The target is a putative pterin-4-alpha-carbinolamine dehydratase from Maribacter: MEKFTDKQIYDYLGQLDGWEYVDGAIETTFEFKDFKEAFSVMTRIAFECEAQGHHPDWSNVYKTVNIRLSTHEANGVTEKDFVLARSIEDIIESD

The starting design is an 87-residue minibinder: GLSFSELTEMQKKVFLMFINQIKNMSLEFLEERRDDLEELIEEAEEDEDGKIYNPEIIAFLKKMYALLDAYLKNGGDESVLLFFLFN

Structure prediction before any mutation:
């Protein structure tokens, strides 16, 4: 899997809402209405990550979830990261 | 139920993040979170089309509820959390 150039990353970020390119990864923070919504979404994201075979660096405190995506074997951001980011947004939007 | 060893890598990550939060929160705050999880499970079981909550997701939610419920019923005993890591 070949990593994207900085230009490609910024172009693809234009199709996402609230994601940034920082230190070799794309990242975002979601603030949910309450714990129930955050936990529901995290659980569904975890299952999607396993289905795609791709995992974020992520953390959660209460109703706030931080997500950071990169591809270790490519030492950068790849199509896998954007595919997963789009899936995460779809899960959040379907809530 | 689901044992920790049967969880996927990402499910283990969610489980461990949850344990860490439980250890750092008051029992009163956690009682409200237990109510939240119970409500979520009820909503998930009412999703009969299975579009959002398939049986595997529901099983995972129930394990998280069982962990929190056991912790609260034992007065915040951290050994309960260890029990769930090995069972």
């Amino acid at each position: 899997m070949e990593k994207f150039t900085d230009k490609q990353i910024y172009d693809y970020l234009g199709q996402l809402d609230g994601w940034e390119y920082v230190d070799g990864a794309i990242e975002t923070t979601f603030e949910f209405k309450d714990f129930k919504e955050a936990f529901s979404v995290m659980t569904r994201i975890a299952f999607e990550c396993e289905a795609q075979g791709h995992h974020p660096d992520w953390s959660n405190v209460y109703k706030t979830v931080n997500i950071r995506l990169s591809t270790h074997e490519a030492n950068g951001v790849t199509e896998k990261d954007f595919v997963l980011a789009r899936s995460i947004e779809d899960i959040i939007e379907s809530d | 139920g689901l044992s920790f060893s049967e969880l996927t890598e990402m499910q283990k990550k969610v489980f461990l993040m949850f344990i860490n939060q439980i250890k750092n929160m008051s029992l009163e705050f956690l009682e409200e979170r237990r109510d939240d999880l119970e409500e979520l499970i009820e909503e998930a079981e009412e999703d009969e089309d299975g579009k959002i909550y398939n049986p595997e997701i529901i099983a995972f939610l129930k394990k998280m509820y069982a962990l929190l419920d056991a912790y609260l019923k034992n007065g915040g005993d951290e050994s309960v959390l260890l029990f769930f890591l090995f069972n």

The site on the target combines a helical face, running from Phe35 to Glu50, with a strand from Trp58 to Val61 and the nearby loop residues His55, Pro56 and Tyr62. The binder meets it with three helices and adjoining loops. All structures and effects described here are computed predictions, and none has been checked by experiment. Each mutant is built on, and compared with, the current lead, the best design up to that point.

With tyrosine in place of Leu61, the binder is predicted to bind less avidly. The leucine, in helix 3, rests against the target's Phe39. Tyrosine keeps that contact and reaches Thr43, but the binder's Glu39 no longer packs on the target's Lys36. The larger, more polar ring may fit poorly here, and leucine stays.

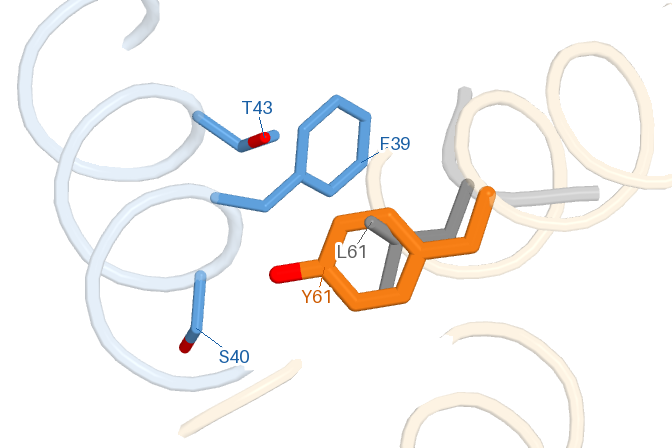
Tyrosine in place of Leu61 near the target's Phe39, Ser40 and Thr43, with the old side chain gray, the new one orange and target residues blue. Only one of the repeated predictions is pictured each time, with dashes for its possible hydrogen bonds; the text goes by what most predictions agree on, which may be fewer bonds.

Glutamine in place of Asp36, in helix 2, lowers the predicted affinity. Both side chains lie against the target's Phe35, but elsewhere the binder's Gln21 loses its packing on Asn60 and Val61 and its hydrogen bond to the Tyr62 backbone. The cost seems to be indirect, and aspartate is kept.

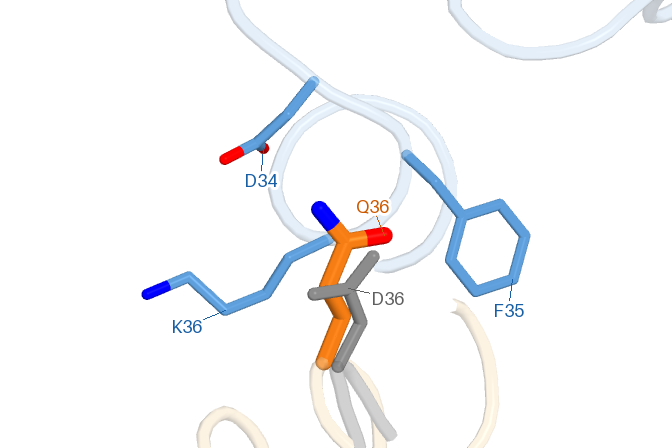
Glutamine in place of Asp36, with the target's Asp34, Phe35 and Lys36.

Aspartate in place of Phe18 gives a far worse predicted binder. The helix 1 phenylalanine sits against the target's Phe35 and Phe39, whereas the mutant cannot be placed reliably. Burying a charge among aromatic rings is probably too costly, so the substitution is dropped.

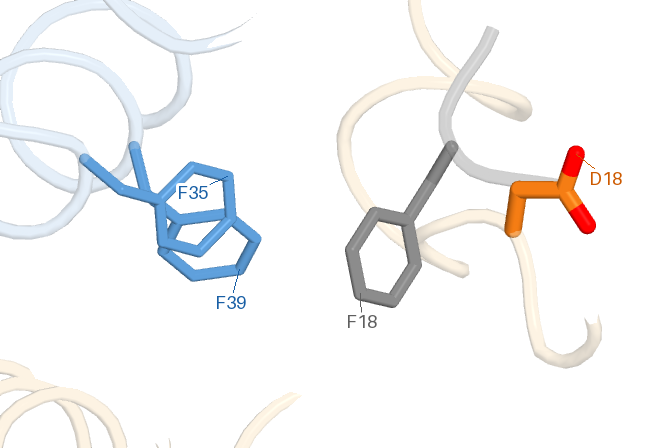
Aspartate in place of Phe18, with the target's Phe35 and Phe39.

With tryptophan in place of Glu56, the binder is expected to hold on about as tightly as the current lead. Either residue packs from helix 3 against the target's Phe47. The binder's Asn54 gains contact with Phe47 and Ile57 with Arg44, while Gln11 leaves Phe47. The exchange brings no net benefit, and glutamate remains.

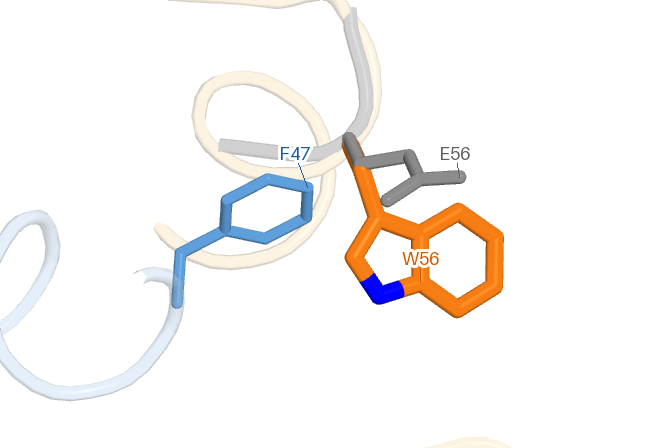
Tryptophan in place of Glu56, beside the target's Phe47.

Swapped into the current lead, arginine in place of Glu39 leaves predicted binding about the same. The helix 2 glutamate forms a salt bridge with the target's Lys36, which arginine only grazes. A new hydrogen bond from the binder's Lys13 to His55 may compensate, or the bridge may simply be worth little. The substitution is not adopted.

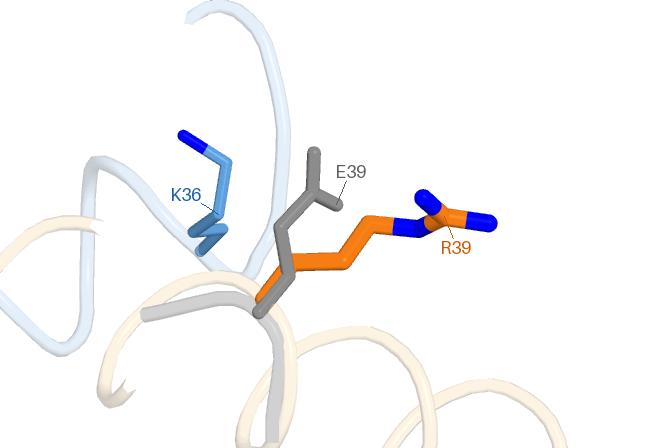
Arginine in place of Glu39, beside the target's Lys36.

With glycine in place of Met10, the binder is predicted to bind more avidly. This helix 1 methionine touches the target's Ala46, Cys49, Glu50, His55, Pro56 and Trp58. Glycine gives up that packing, and its backbone hydrogen-bonds to His55 instead of Glu50. The binder's Glu9 also gains contact with His55, and Ile57 with Arg44. Removing the side chain may let the helix settle better, a reminder that more contact need not mean a better fit. This mutant becomes the current lead.

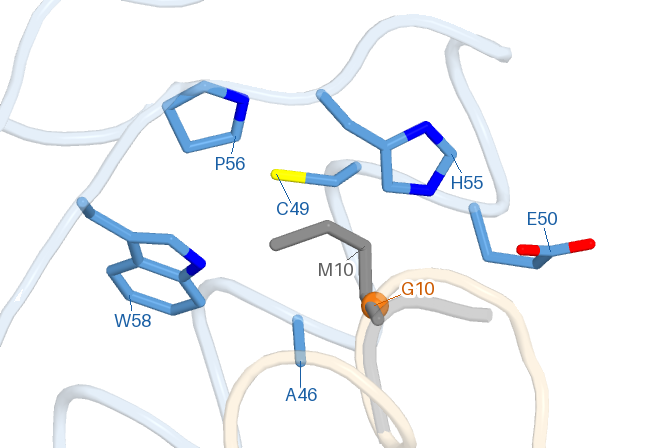
Glycine in place of Met10, with the target's Ala46, Cys49, Glu50, His55, Pro56 and Trp58.

Phenylalanine in place of Leu40 sharply lowers the predicted affinity. The leucine, in helix 2, fits against the target's Lys36 and Ser40, and the mutant has no dependable bound arrangement. A rigid ring is plausibly too bulky for the space, so leucine stays.

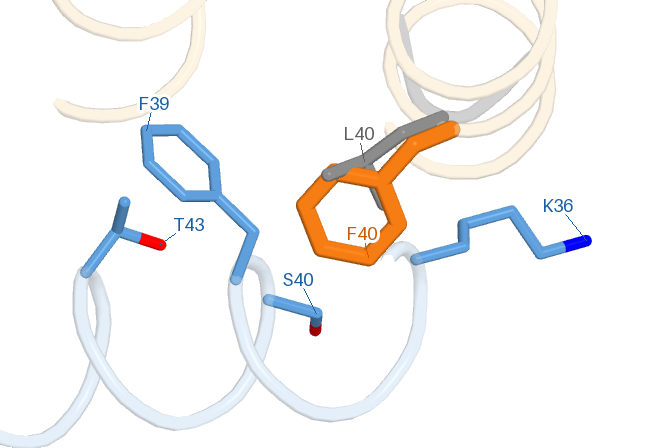
Phenylalanine in place of Leu40, laid onto the earlier design's pose, with the target's Lys36, Phe39, Ser40 and Thr43.

Valine in place of Glu56 makes no real difference to predicted binding. It too lies on the target's Phe47, and the binder's Leu61 picks up Thr43. Since glutamate, tryptophan and valine perform alike, this position appears tolerant of both size and charge. The current lead is unchanged.

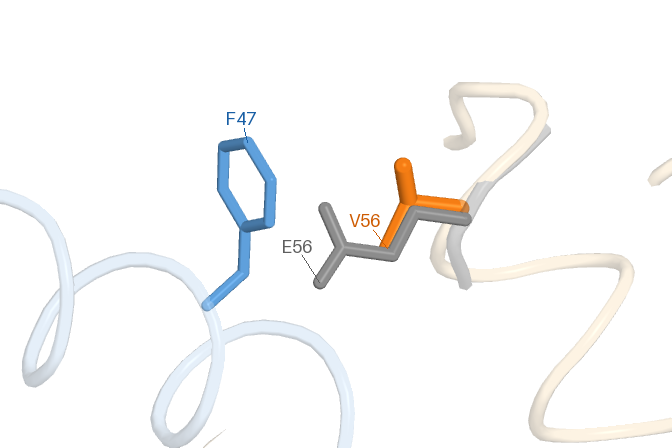
Valine in place of Glu56, beside the target's Phe47.

With aspartate in place of Gln11, the binder is expected to hold on far more loosely than the current lead. The glutamine only brushes the target's Ala46, yet the mutant yields no trustworthy complex. So light a contact does not explain the loss, although a short, charged side chain may suit neither helix 1 nor the nonpolar surface nearby. Glutamine is retained.

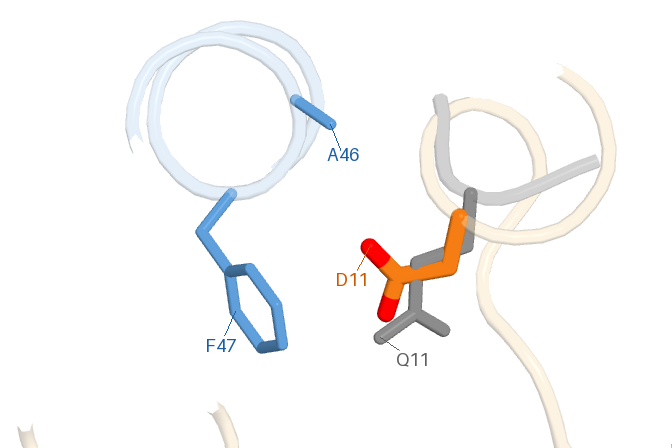
Aspartate in place of Gln11, with the target's Ala46 and Phe47.

Introduced into the current lead, methionine in place of Ile57 boosts predicted binding. It keeps the isoleucine's contacts from helix 3 to the target's Arg44 and Phe47, and extends to Thr43. The binder's Leu40 now also meets Phe39, and Leu61 meets Thr43. A flexible, unbranched chain probably lets these helices nestle together better, and the substitution is carried forward.

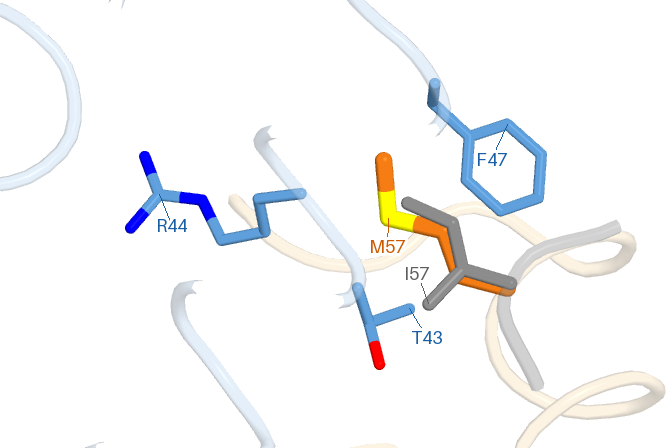
Methionine in place of Ile57, with the target's Thr43, Arg44 and Phe47.

With lysine in place of Glu9, the binder is predicted to bind much as before. Both rest against the target's His55 from helix 1, though the binder's Lys13 loses its own contact there. The sign of the charge seems to matter little, and glutamate stays.

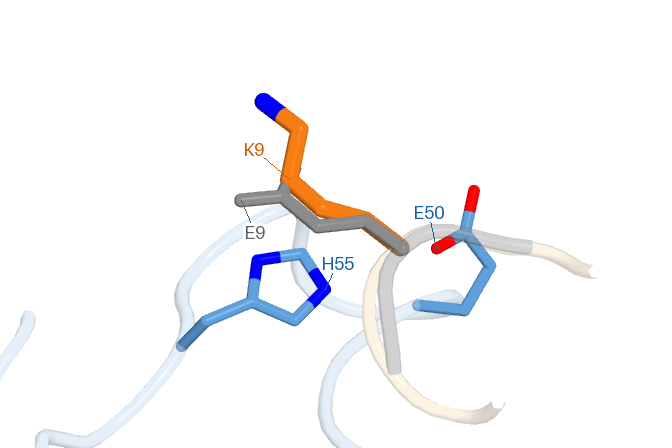
Lysine in place of Glu9, with the target's Glu50 and His55.

Threonine in place of Phe29 brings the predicted affinity down. The helix 2 ring packs against the target's Tyr62, while threonine makes no lasting contact, and the binder's Leu40 also comes away from Phe39. Threonine is probably too short to replace the aromatic pairing, so it is set aside.

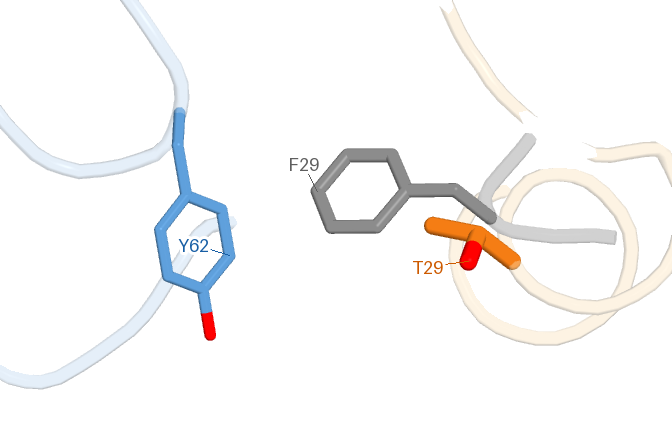
Threonine in place of Phe29, beside the target's Tyr62.

Leucine in place of Phe18 gives a better predicted binder. It gives up the target's Phe35 but keeps Phe39. Meanwhile the binder's Met17 gains Met42 and Asp36 gains Lys36, as Lys13 leaves His55. Taken with the aspartate mutant, this suggests that the position needs a hydrophobic residue, and that a smaller one than phenylalanine lets its neighbors approach. Leucine joins the current lead.

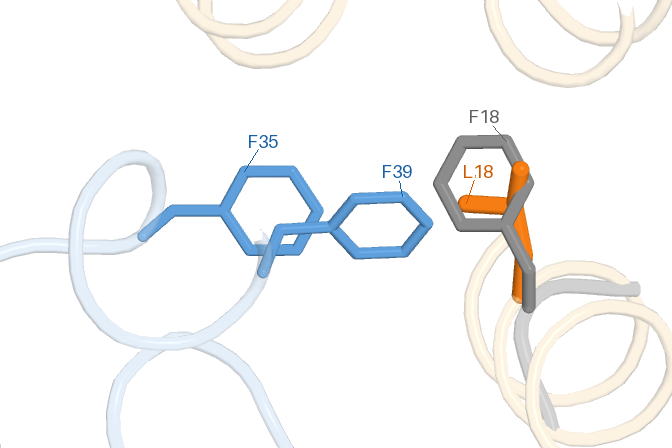
Leucine in place of Phe18, with the target's Phe35 and Phe39.

With alanine in place of Met25, the binder is expected to hold on about as tightly as the current lead. This loop methionine only skims the target's Val61, and alanine has no stable contact, so there is apparently little to lose. Methionine remains.

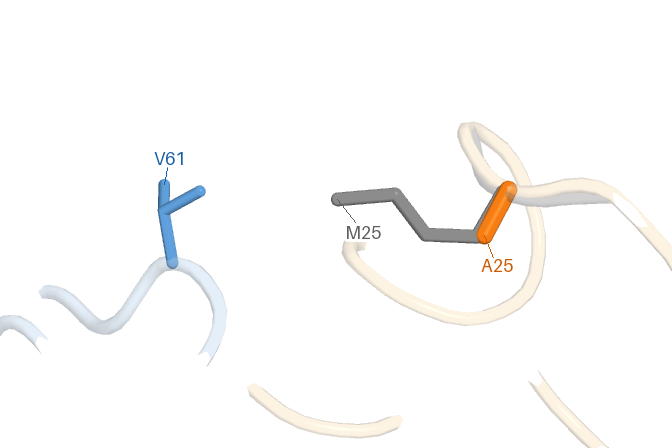
Alanine in place of Met25, beside the target's Val61.

Swapped into the current lead, aspartate in place of Ile52 impairs predicted binding. This loop residue still packs on the target's Arg44 and now forms a salt bridge with it, but the binder's Leu40 loses its packing on Phe39, and Glu43 its packing on Lys36. An ion pair must compete with water, and this one seems not to repay those losses. Isoleucine is kept.

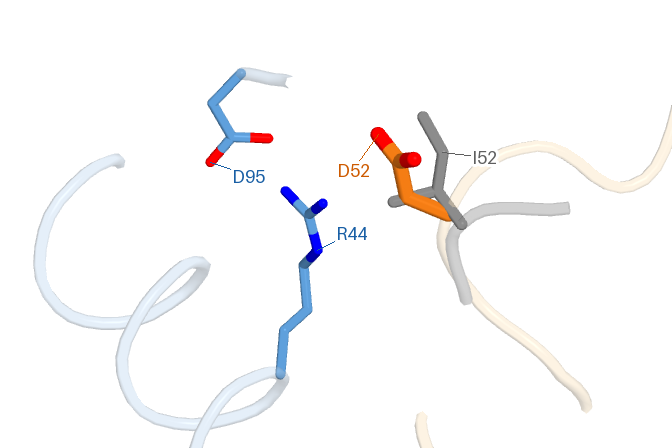
Aspartate in place of Ile52, with the target's Arg44 and Asp95.

With glutamine in place of Lys13, the binder is predicted to bind more avidly. The helix 1 lysine simply packs on the target's Trp58. Glutamine preserves that packing and adds hydrogen bonds to Trp58 and the Pro56 backbone, probably because its amide can both donate and accept them. This mutant becomes the current lead.

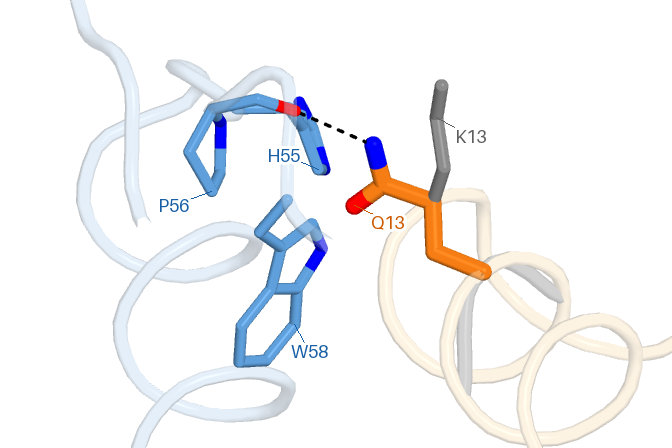
Glutamine in place of Lys13, with the target's His55, Pro56 and Trp58.

Tyrosine in place of Leu61, tested on this newer background, sharply lowers the predicted affinity. Like leucine, it touches the target's Phe39 and Thr43. The binder's Gln13 gains His55, but Leu18 and Leu40 both lose Phe39, and Met57 loses Thr43. The ring likely holds its neighbors off the surface, at a greater cost now that they fit more closely. Leucine stays.

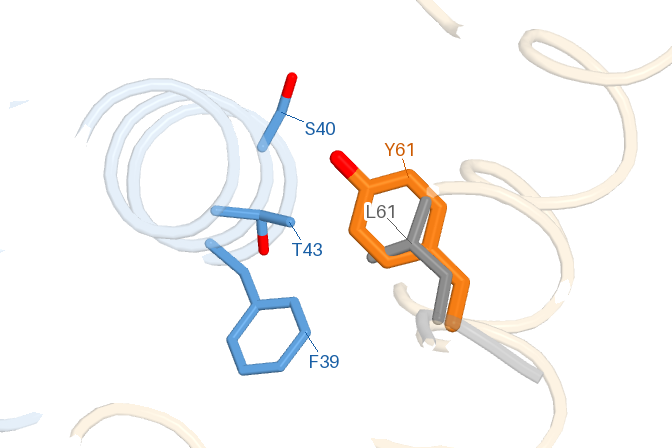
Tyrosine in place of Leu61, with the target's Phe39, Ser40 and Thr43.

The best design overall carries Gly10, Gln13, Leu18 and Met57, and is predicted to bind far better than the starting design: GLSFSELTEGQKQVFLMLINQIKNMSLEFLEERRDDLEELIEEAEEDEDGKIYNPEMIAFLKKMYALLDAYLKNGGDESVLLFFLFN

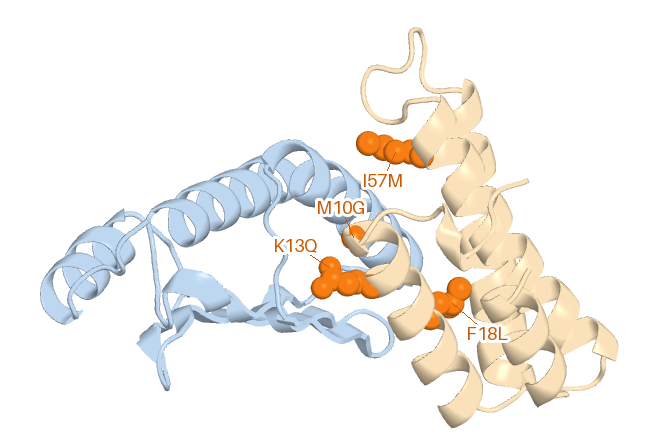
The final complex, with the target pale blue, the binder pale orange and the side chains that differ from the start as orange spheres.

The predictions favor a snug hydrophobic cluster around the target's Phe39 and Thr43, with leucine at binder positions 18, 40 and 61 and methionine at 57. Val14, Leu37, Phe60 and Met64 complete it, although they are not varied here. On the flanks, the models prefer phenylalanine at 29 against the target's Tyr62, isoleucine at 52 against Arg44, glycine at 10 beside His55, and glutamine at 13 to hydrogen-bond with Pro56 and Trp58. Aspartate at 36 is preferred to glutamine, perhaps because it preserves the hold of the binder's Gln21 on Asn60, Val61 and Tyr62.

Binder positions 9, 25, 39 and 56 tolerate the substitutions tried. The predictions argue against aromatic rings at 40 and 61, aspartate at 11, 18 and 52, and trading close nonpolar packing for a salt bridge.